# A nanobody against shikimate kinase, substitution by substitution

At the centre of our site sat a methionine, offering its greasy side chain from a helix near the end of the target chain. Beside it ran a strand with backbone groups available for hydrogen bonding. The target was a bacterial shikimate kinase, and the binder was a nanobody. Every structure and outcome here was computed, so a change in binding always means a prediction rather than a measurement.

The target sequence: MGGPPGPPRPAGGGFADARRLDRRRRLPHDAVMQLIFLYGPPASGKLTVARALAERTGFAVFHNHLIVDAVGAVFPFGSAPFVRLRESFWHETLVEAARADRSTIFTFAPEPTVTAGFAQRIQHAVNAEGGTVVFVRLTLADAIQDQRIAAADRAAFGKLRSLPLLHDLRSQFAAAEAAMPAARLTIDTGMVAPADAAQMIAASL

The starting nanobody: QVQLQESGGGLVQAGGSLRLSCAASGSIISDNIVGWYRQAPGKQREFVAISTLIRTTYAGSVKGRFTISRDNAKNTVYLQMNSLEPEDTAVYYCNVNDGKRQYWGQGTQVTVSA

In silico complex, binder last:
Amino acid sequence: MGGPPGPPRPAGGGFADARRLDRRRRLPHDAVMQLIFLYGPPASGKLTVARALAERTGFAVFHNHLIVDAVGAVFPFGSAPFVRLRESFWHETLVEAARADRSTIFTFAPEPTVTAGFAQRIQHAVNAEGGTVVFVRLTLADAIQDQRIAAADRAAFGKLRSLPLLHDLRSQFAAAEAAMPAARLTIDTGMVAPADAAQMIAASL
Amino acid sequence: QVQLQESGGGLVQAGGSLRLSCAASGSIISDNIVGWYRQAPGKQREFVAISTLIRTTYAGSVKGRFTISRDNAKNTVYLQMNSLEPEDTAVYYCNVNDGKRQYWGQGTQVTVSA
């Protein structure tokens, strides 16, 4: 079933849309645009899992730090323009992906600076474009999170030692995570390697 | 509180077969994602097999040799392991995922001698 689809291409072109070539791997319901909303606390391995999942699915990877870093170059983290622009760019990119029938993996860290209801608004907007949103939750034991944070340079925390700040914010991260829509899967990435997590997610799609 | 209990492990010669069972204390098998994982000493827990409502998937190293199945009436998940190799030696854990939580059993040891 690969080869040229009937998408909006100019007349006379024989080019098959690359995203439609993958239909040969799956049954017809795989043609529905999917947004994989992959979320979890800092250091839970979201991008690593997303990249492994992209290798299996061919989906685009849109990790949240692409926008955070771009907007953060101009505006302080958590400031009003930072929050507004970050969420606008996330929202518009994901909606356009749905319009273009471009299945996408979005990585996300629920945390208190994100405006309440953001994930639900994305779900509604993608659904309105005929796509579906699959929420996948990554978890990580606090001790393993501490180890990973201690080894990393965290621009969102500035030049401070990241562990004390992480500990102070942990309850706020947990509260933001509790407000997320129901997940299809929860995966402990302290117990499951990224490639295996990606295989679990792909099998559930 | 749901509990999972694996059984059926043991010592087997290479080329042999074992069937692992995972009994659930609650009615959580029929509608959820179930799977088998294994952990050798000093290594991270690795994927072996997963069954969703619509498909089964296997790790490349076990594909064609292992079969996951479920008996919903008995709240039990199985792993049939054929053509066992020494590299299959590990503690095997069953897993159920209902979207909100992962449930793990205590594990059953499989040891494959050369």
């Amino acid at each position: 079933m690969g080869g040229p689809p009937g998408p909006p291409r100019p007349a006379g072109g024989g080019f098959a849309d690359a995203r439609r070539l993958d239909r040969r791997r799956r049954l017809p319901h795989d043609a529905v645009m999917q947004l994989i909303f992959l979320y979890g606390p800092p250091a839970s391995g979201k991008l690593t899992v997303a990249r492994a999942l992209a290798e299996r699915t061919g989906f685009a990877v849109f990790h949240n730090h692409l926008i955070v870093d771009a907007v953060g170059a101009v505006f302080p983290f958590g400031s009003a323009p930072f929050v507004r622009l970050r969420e606008s760019f996330w929202h518009e990119t994901l909606v356009e992906a749905a319009r273009a029938d471009r299945s996408t993996i979005f990585t996300f860290a629920p945390e208190p600076t994100v405006t309440a209801g953001f994930a639900q608004r994305i779900q509604h907007a993608v659904n309105a474009e005929g796509g579906t949103v699959v929420f996948v939750r990554l978890t990580l034991a606090d001790a393993i999170q501490d180890q990973r944070i201690a080894a990393a340079d965290r621009a969102a925390f500035g030049k401070l030692r990241s562990l004390p700040l992480l500990h102070d914010l942990r309850s706020q991260f947990a509260a933001a995570e509790a407000a997320m829509p129901a997940a299809r899967l929860t995966i402990d990435t302290g117990m499951v390697a990224p490639a295996d997590a990606a295989q679990m997610i792909a099998a559930s799609l | 509180q749901v509990q999972l209990q694996e059984s059926g492990g043991g010592l087997v010669q290479a080329g042999g077969s074992l069937r692992l069972s995972c009994a659930a204390s609650g009615s959580i098998i029929s509608d959820n994602i179930v799977g088998w994982y294994r952990q050798a000493p000093g290594k991270q827990r690795e994927f072996v097999a997963i069954s969703t409502l619509i498909r089964t998937t296997y790790a490349g190293s076990v594909k064609g040799r292992f079969t996951i199945s479920r008996d919903n009436a008995k709240n039990t998940v199985y792993l049939q392991m054929n053509s066992l190799e020494p590299e299959d030696t590990a503690v095997y854990y069953c897993n159920v995922n209902d979207g909100k939580r992962q449930y793990w059993g205590q594990g059953t040891q499989v040891t494959v001698s050369a």

Numbering runs sequentially along each chain and follows no antibody scheme.

That methionine was the target's Met200, and the nanobody's Tyr37 and Ile50 rested against it. Along the same helix, the binder's Phe47 met Asp196 and Gln199, while Thr52 and Arg55, in the CDR2 loop, reached the far end around Ala203. The CDR3 loop followed the target strand from Leu185 to Asp188.

A script chose the substitutions, all in the nanobody. Each step was built on and compared with the best design so far, which I will call the baseline.

## Step 1: Asn97Asp + Gly99Ser + Lys100Arg

With Asn97Asp + Gly99Ser + Lys100Arg, the nanobody was predicted to bind more weakly, so the starting design stayed. In CDR3, Asn97 had leaned on the target's Leu185 and hydrogen-bonded to the backbone of Thr186. Gly99 had bonded to Thr186 through its own backbone, while Lys100 only grazed the target. The variant could not be placed reliably, and no single substitution could be blamed.

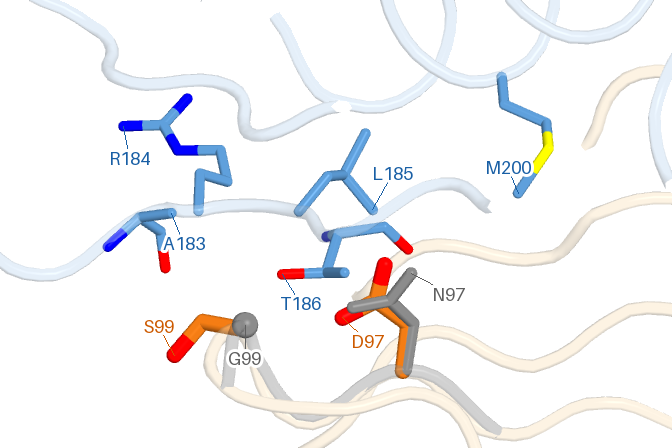
Asn97Asp + Gly99Ser laid onto the earlier pose, with old side chains in gray, new ones in orange, and target residues, including Leu185 and Thr186, in blue. Here and below, any dashes link polar atoms that lie close in one sampled model; the description keeps to bonds found in a majority of the models.

## Step 2: Gln102Asp

The Gln102Asp variant was predicted to bind more weakly and was dropped. This CDR3 glutamine had hydrogen-bonded to the backbone of the target's Asp188. No dependable structure emerged, but aspartate is shorter and negatively charged, so it may have lost that bond and been repelled by Asp188.

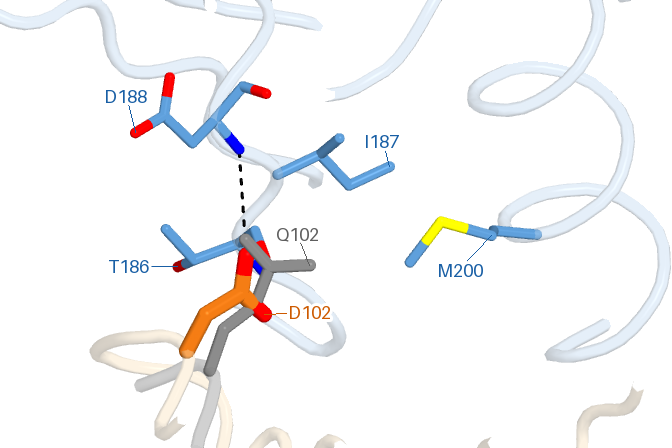
Gln102Asp beside the target's Ile187, Asp188 and Met200.

## Step 3: Gln102Met

Gln102Met gave a design predicted to bind more tightly, and it became the baseline. The hydrogen bond to the target's Asp188 disappeared, and the methionine instead lay against Ile187, Asp188, Val192 and Met200. Elsewhere, the binder's Thr52 gained contact with Ser204.

Notice how hydrophobic most of the methionine's neighbours were. A flexible, nonpolar side chain probably suited them better than either glutamine or aspartate.

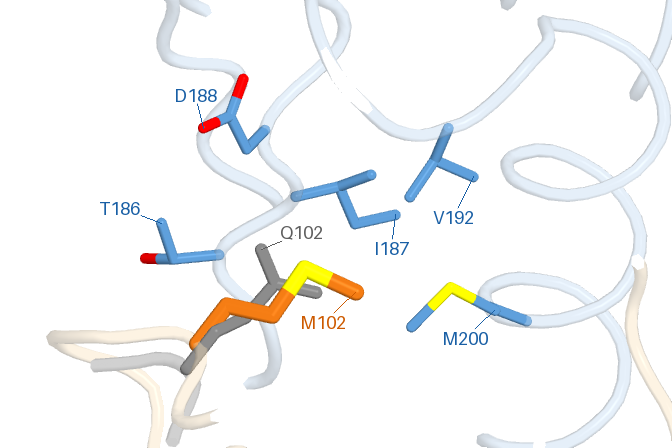
Gln102Met among the target's Ile187, Asp188, Val192 and Met200.

## Step 4: Gly99Ala

After Gly99Ala, the nanobody was predicted to bind far more weakly, and the glycine stayed. Its backbone had hydrogen-bonded to the target's Thr186, and with just a methyl group added, the complex could no longer be modelled with confidence. Glycine fits tight spaces and adopts backbone angles that other residues resist. Either property might have mattered here.

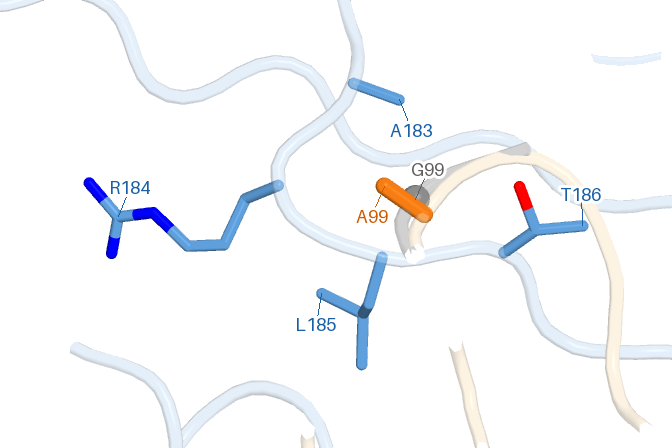
Gly99Ala alongside target residues Ala183 to Thr186.

## Step 5: Arg55Gly + Asn95Arg + Asn97Lys

The combination Arg55Gly + Asn95Arg + Asn97Lys was predicted to bind far more weakly and was discarded. In the baseline, Arg55 had bonded to the backbone of the target's Leu205, Asn95 had brushed Met200, and Asn97 had held the strand at Leu185 and Thr186. The new contacts were uncertain. Long, positive side chains near a leucine and a methionine could have been costly, but their effect could not be separated from the loss of Arg55.

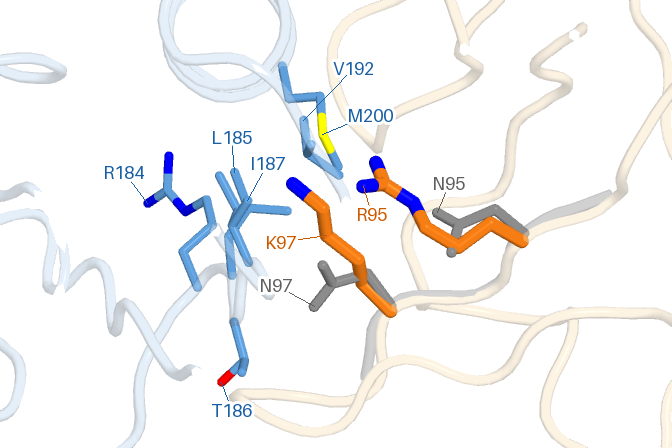
Asn95Arg + Asn97Lys laid onto the earlier pose, near the target's Leu185, Thr186 and Met200.

## Step 6: Gly99Glu

Carrying Gly99Glu, the design was predicted to bind far more weakly, and the baseline held. No trustworthy pose showed what became of the backbone bond to the target's Thr186. One might have expected glutamate to benefit from the target's nearby Arg184, but it fared as alanine had. That suggested the difficulty lay in having a side chain at all.

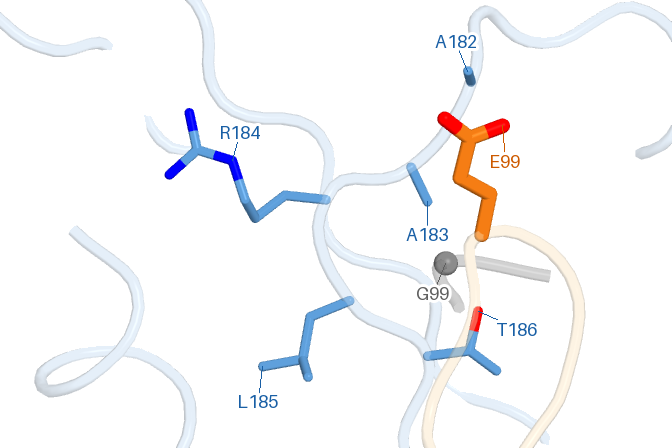
Gly99Glu with the target's Arg184, Leu185 and Thr186.

## Step 7: Thr52Trp + Asn95Leu + Gly99Glu

Thr52Trp + Asn95Leu + Gly99Glu produced a nanobody predicted to bind far more weakly, and none of the three was kept. Thr52 had touched the target's Ser204, Asn95 had skimmed Met200, and Gly99 had bonded to Thr186. The variant's placement was unresolved. Because Gly99Glu had been so damaging alone, this step told us little about the tryptophan or the leucine.

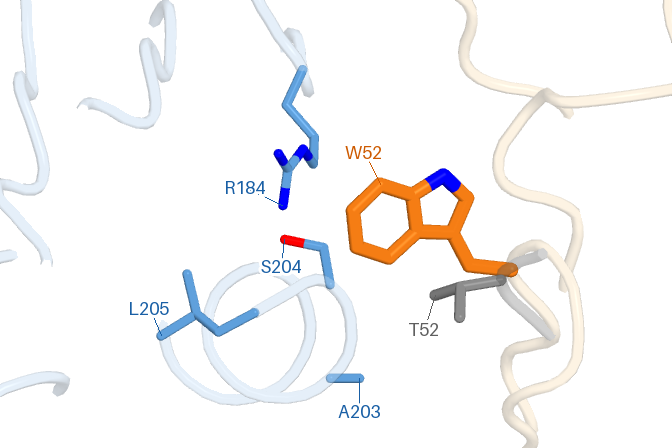
Thr52Trp laid onto the earlier pose, by the target's Arg184, Ala203, Ser204 and Leu205.

## Step 8: Arg55Lys + Thr57Glu + Tyr58His

With Arg55Lys + Thr57Glu + Tyr58His, the design was predicted to bind more tightly, and all three CDR2 substitutions entered the baseline. Position 55 traded its hydrogen bond to the target's Leu205 for contact with Ala203. Thr57 had scarcely reached the helix, whereas Glu57 lay against Gln199 and Ala203 and formed a salt bridge with the target's Arg56. His58 bonded through its backbone to Gln199, which the tyrosine had only grazed. Meanwhile, the binder's Met102 lost contact with Met200.

Closer engagement of Gln199 was a plausible reason for the gain, although the credit belonged to the group.

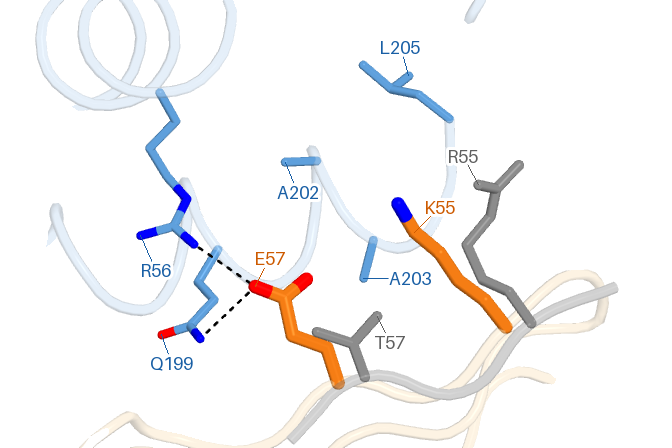
Arg55Lys + Thr57Glu with the target's Arg56, Gln199, Ala203 and Leu205.

## Step 9: Thr52Ser + Lys55Leu + Glu57Asp

The Thr52Ser + Lys55Leu + Glu57Asp variant was predicted to bind more weakly and was set aside. Ser52 preserved the threonine's hydrogen bond to the backbone of the target's Ala203 but, lacking the methyl group, lost its packing against Ala203 and Ser204. Leu55 touched Ala203 as the lysine had, and the binder's Ile50 gained contact there too. Asp57 kept the salt bridge to Arg56 and exchanged its packing for a hydrogen bond to Gln199. This step alone could not show which change was costly.

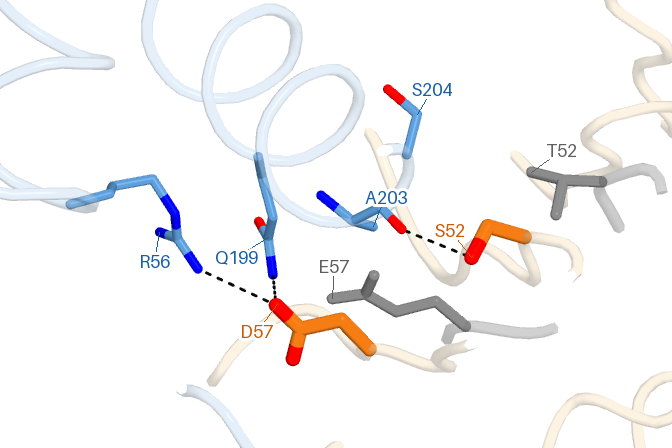
Thr52Ser + Glu57Asp with the target's Arg56, Gln199, Ala203 and Ser204.

## Step 10: Asn97Phe

Asn97Phe yielded a design predicted to bind far more weakly, so the asparagine remained. It had nestled against the target's Leu185 and Thr186 while bonding to the Thr186 backbone. A phenyl ring cannot make that bond and may have been too bulky, though there was no reliable structure to confirm it.

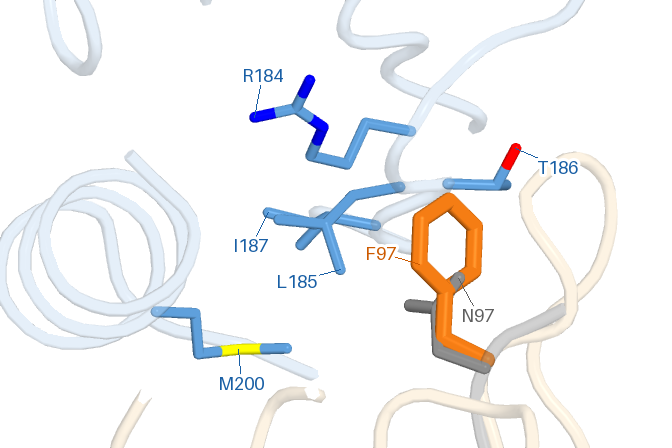
Asn97Phe laid onto the earlier pose, beside target residues Arg184 to Ile187 and Met200.

## Step 11: Gly99Tyr

With Gly99Tyr, the nanobody was predicted to bind far more weakly, and the baseline stood. The glycine's backbone bond to the target's Thr186 gave way to an uncertain arrangement. Small, acidic and aromatic replacements had now all done badly, which pointed to a need for glycine's size or flexibility.

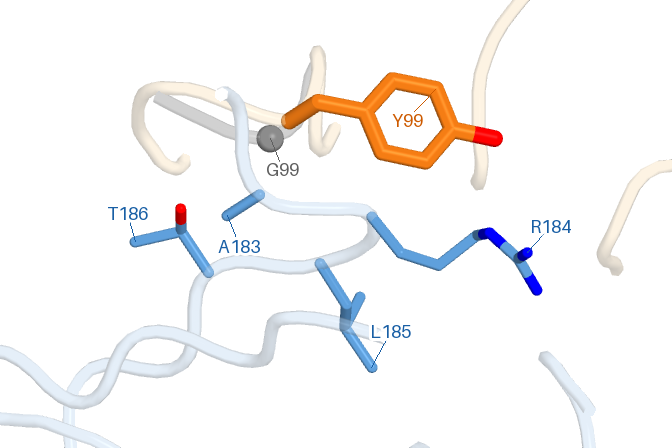
Gly99Tyr next to target residues Ala183 to Thr186.

## Step 12: Asn97Asp

The Asn97Asp variant was predicted to bind about as tightly as the baseline and was not adopted. Aspartate still bonded to the backbone of the target's Thr186, but its packing against the strand disappeared and the nanobody shifted. The binder's Phe47 gave up its bond to Asp196 and its contact with Gln199, gaining a backbone bond to Met191 and contact with Val192. Tyr37 also reached Met191, while Gly99 lost its bond to Thr186.

Gains and losses apparently balanced. In hindsight, this cast suspicion on the other two substitutions of step 1, although the baseline had changed since then.

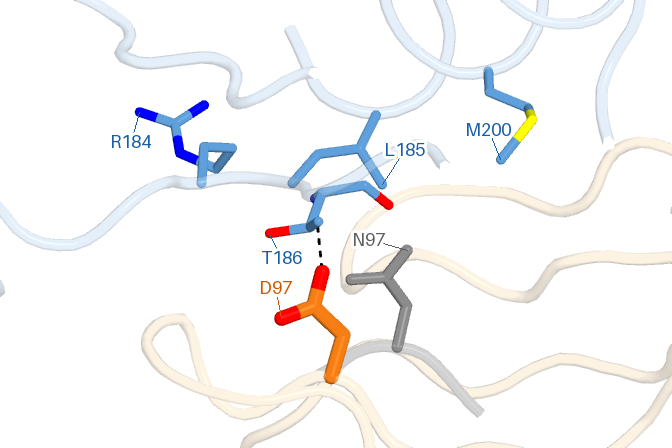
Asn97Asp with the target's Arg184, Leu185, Thr186 and Met200.

## Step 13: Lys100Val

After Lys100Val, the design was predicted to bind more weakly, and the lysine was retained. At this CDR3 position, both residues hydrogen-bonded to the target's Arg137 through their backbone, so the contacts did not explain the loss. Valine branches close to the backbone and may have suited the loop's shape less well.

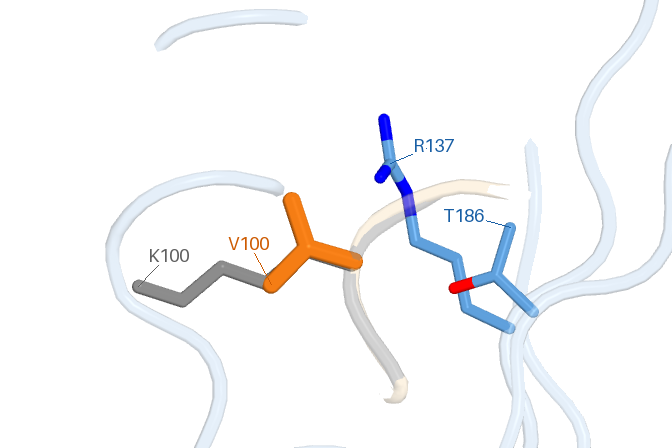
Lys100Val near the target's Arg137 and Thr186.

## Step 14: Asn97Trp

A nanobody with Asn97Trp was predicted to bind far more weakly and went no further. The asparagine had fitted against the target's Leu185 and Thr186, whereas the tryptophan variant had no well-defined placement. Both aromatic residues had cost a great deal while aspartate was tolerated, so this position seemed to need something small that could bond to the strand.

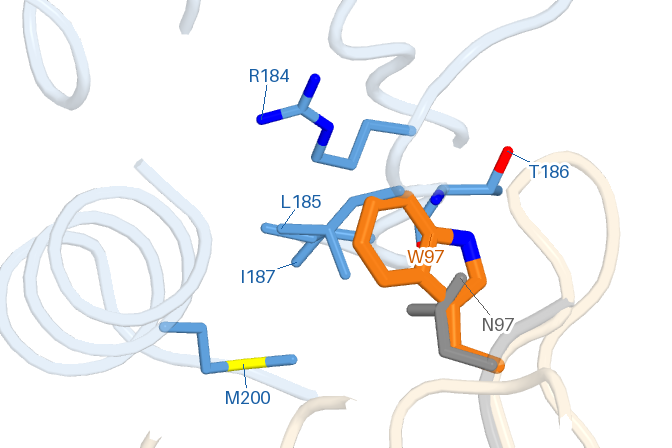
Asn97Trp laid onto the earlier pose, with the target's Leu185, Thr186, Ile187 and Met200.

## Step 15: Glu57Asp

With Glu57Asp alone, the design was predicted to bind more tightly and became the baseline. The glutamate's salt bridge to the target's Arg56 and its contact with Ala203 were lost. The shorter aspartate stayed against Gln199 and added a hydrogen bond to it. That bond, from a less flexible side chain, may have been worth more than the salt bridge.

Now recall step 9, which included this substitution on the same baseline. The loss there evidently came from adding Thr52Ser, Lys55Leu or both.

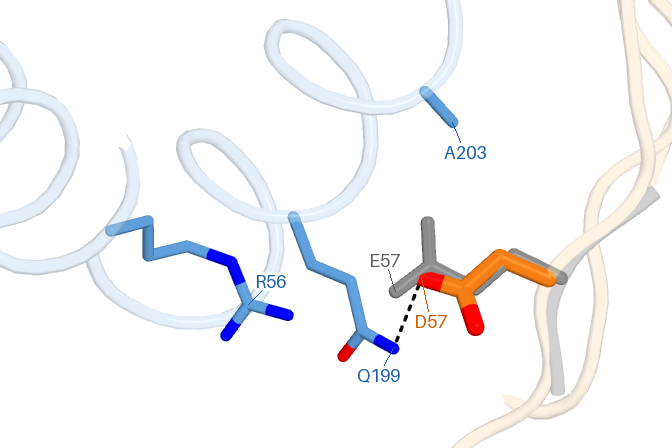
Glu57Asp with the target's Arg56, Gln199 and Ala203.

## Step 16: Arg101Gly

Arg101Gly left predicted binding essentially unchanged and was not carried forward. Arginine and glycine alike made only glancing contact with the target's Thr186, so this CDR3 side chain probably contributed little.

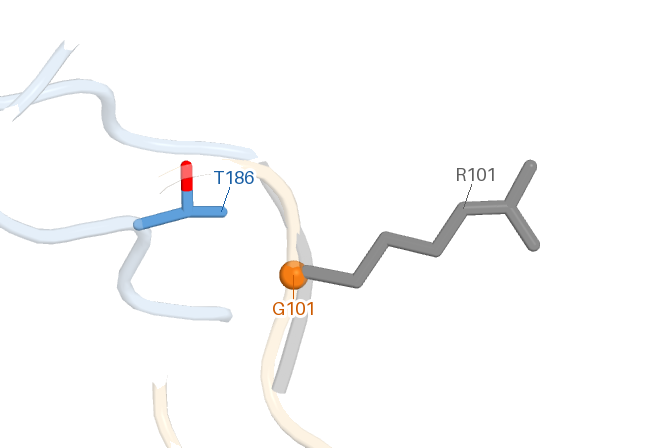
Arg101Gly beside the target's Thr186.

## The resulting design and what this target wanted

The best design overall came from step 15. Relative to the start, it carried Arg55Lys + Thr57Asp + Tyr58His + Gln102Met and was predicted to bind far more tightly, with a confidently modelled interface.

Its sequence: QVQLQESGGGLVQAGGSLRLSCAASGSIISDNIVGWYRQAPGKQREFVAISTLIKTDHAGSVKGRFTISRDNAKNTVYLQMNSLEPEDTAVYYCNVNDGKRMYWGQGTQVTVSA

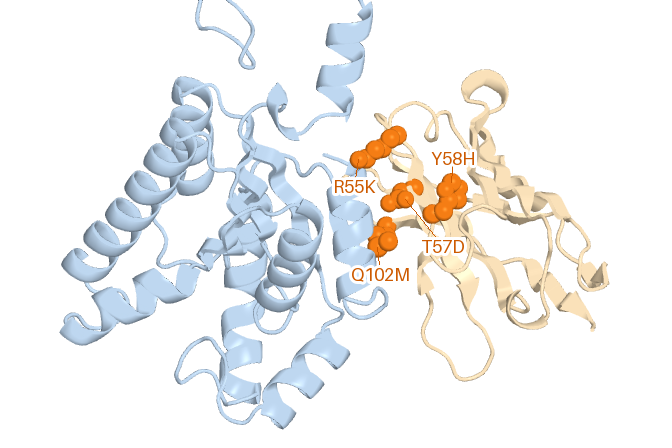
The whole final complex, with the target in pale blue, the nanobody in pale orange and the side chains that differ from the start as orange spheres.

So what did the predictions favor? On the target's helix, the binder's Tyr37, Phe47 and Ile50 covered Met200, although substitutions never tested them. Position 57 did best with a short aspartate bonding to Gln199. Thr52 and Lys55 met Ala203 and were better left in place than replaced together, while Lys55 and His58 had helped only as part of a group.

Along the target's strand, the predictions favored a flexible hydrophobic side chain at binder position 102, against Ile187 and Val192. They also favored a small hydrogen-bonding residue at 97 and glycine at 99, both facing Thr186, and lysine over valine at 100. They argued against aspartate at 102 and, most strongly, against aromatic bulk at 97 or any of the side chains tried at 99.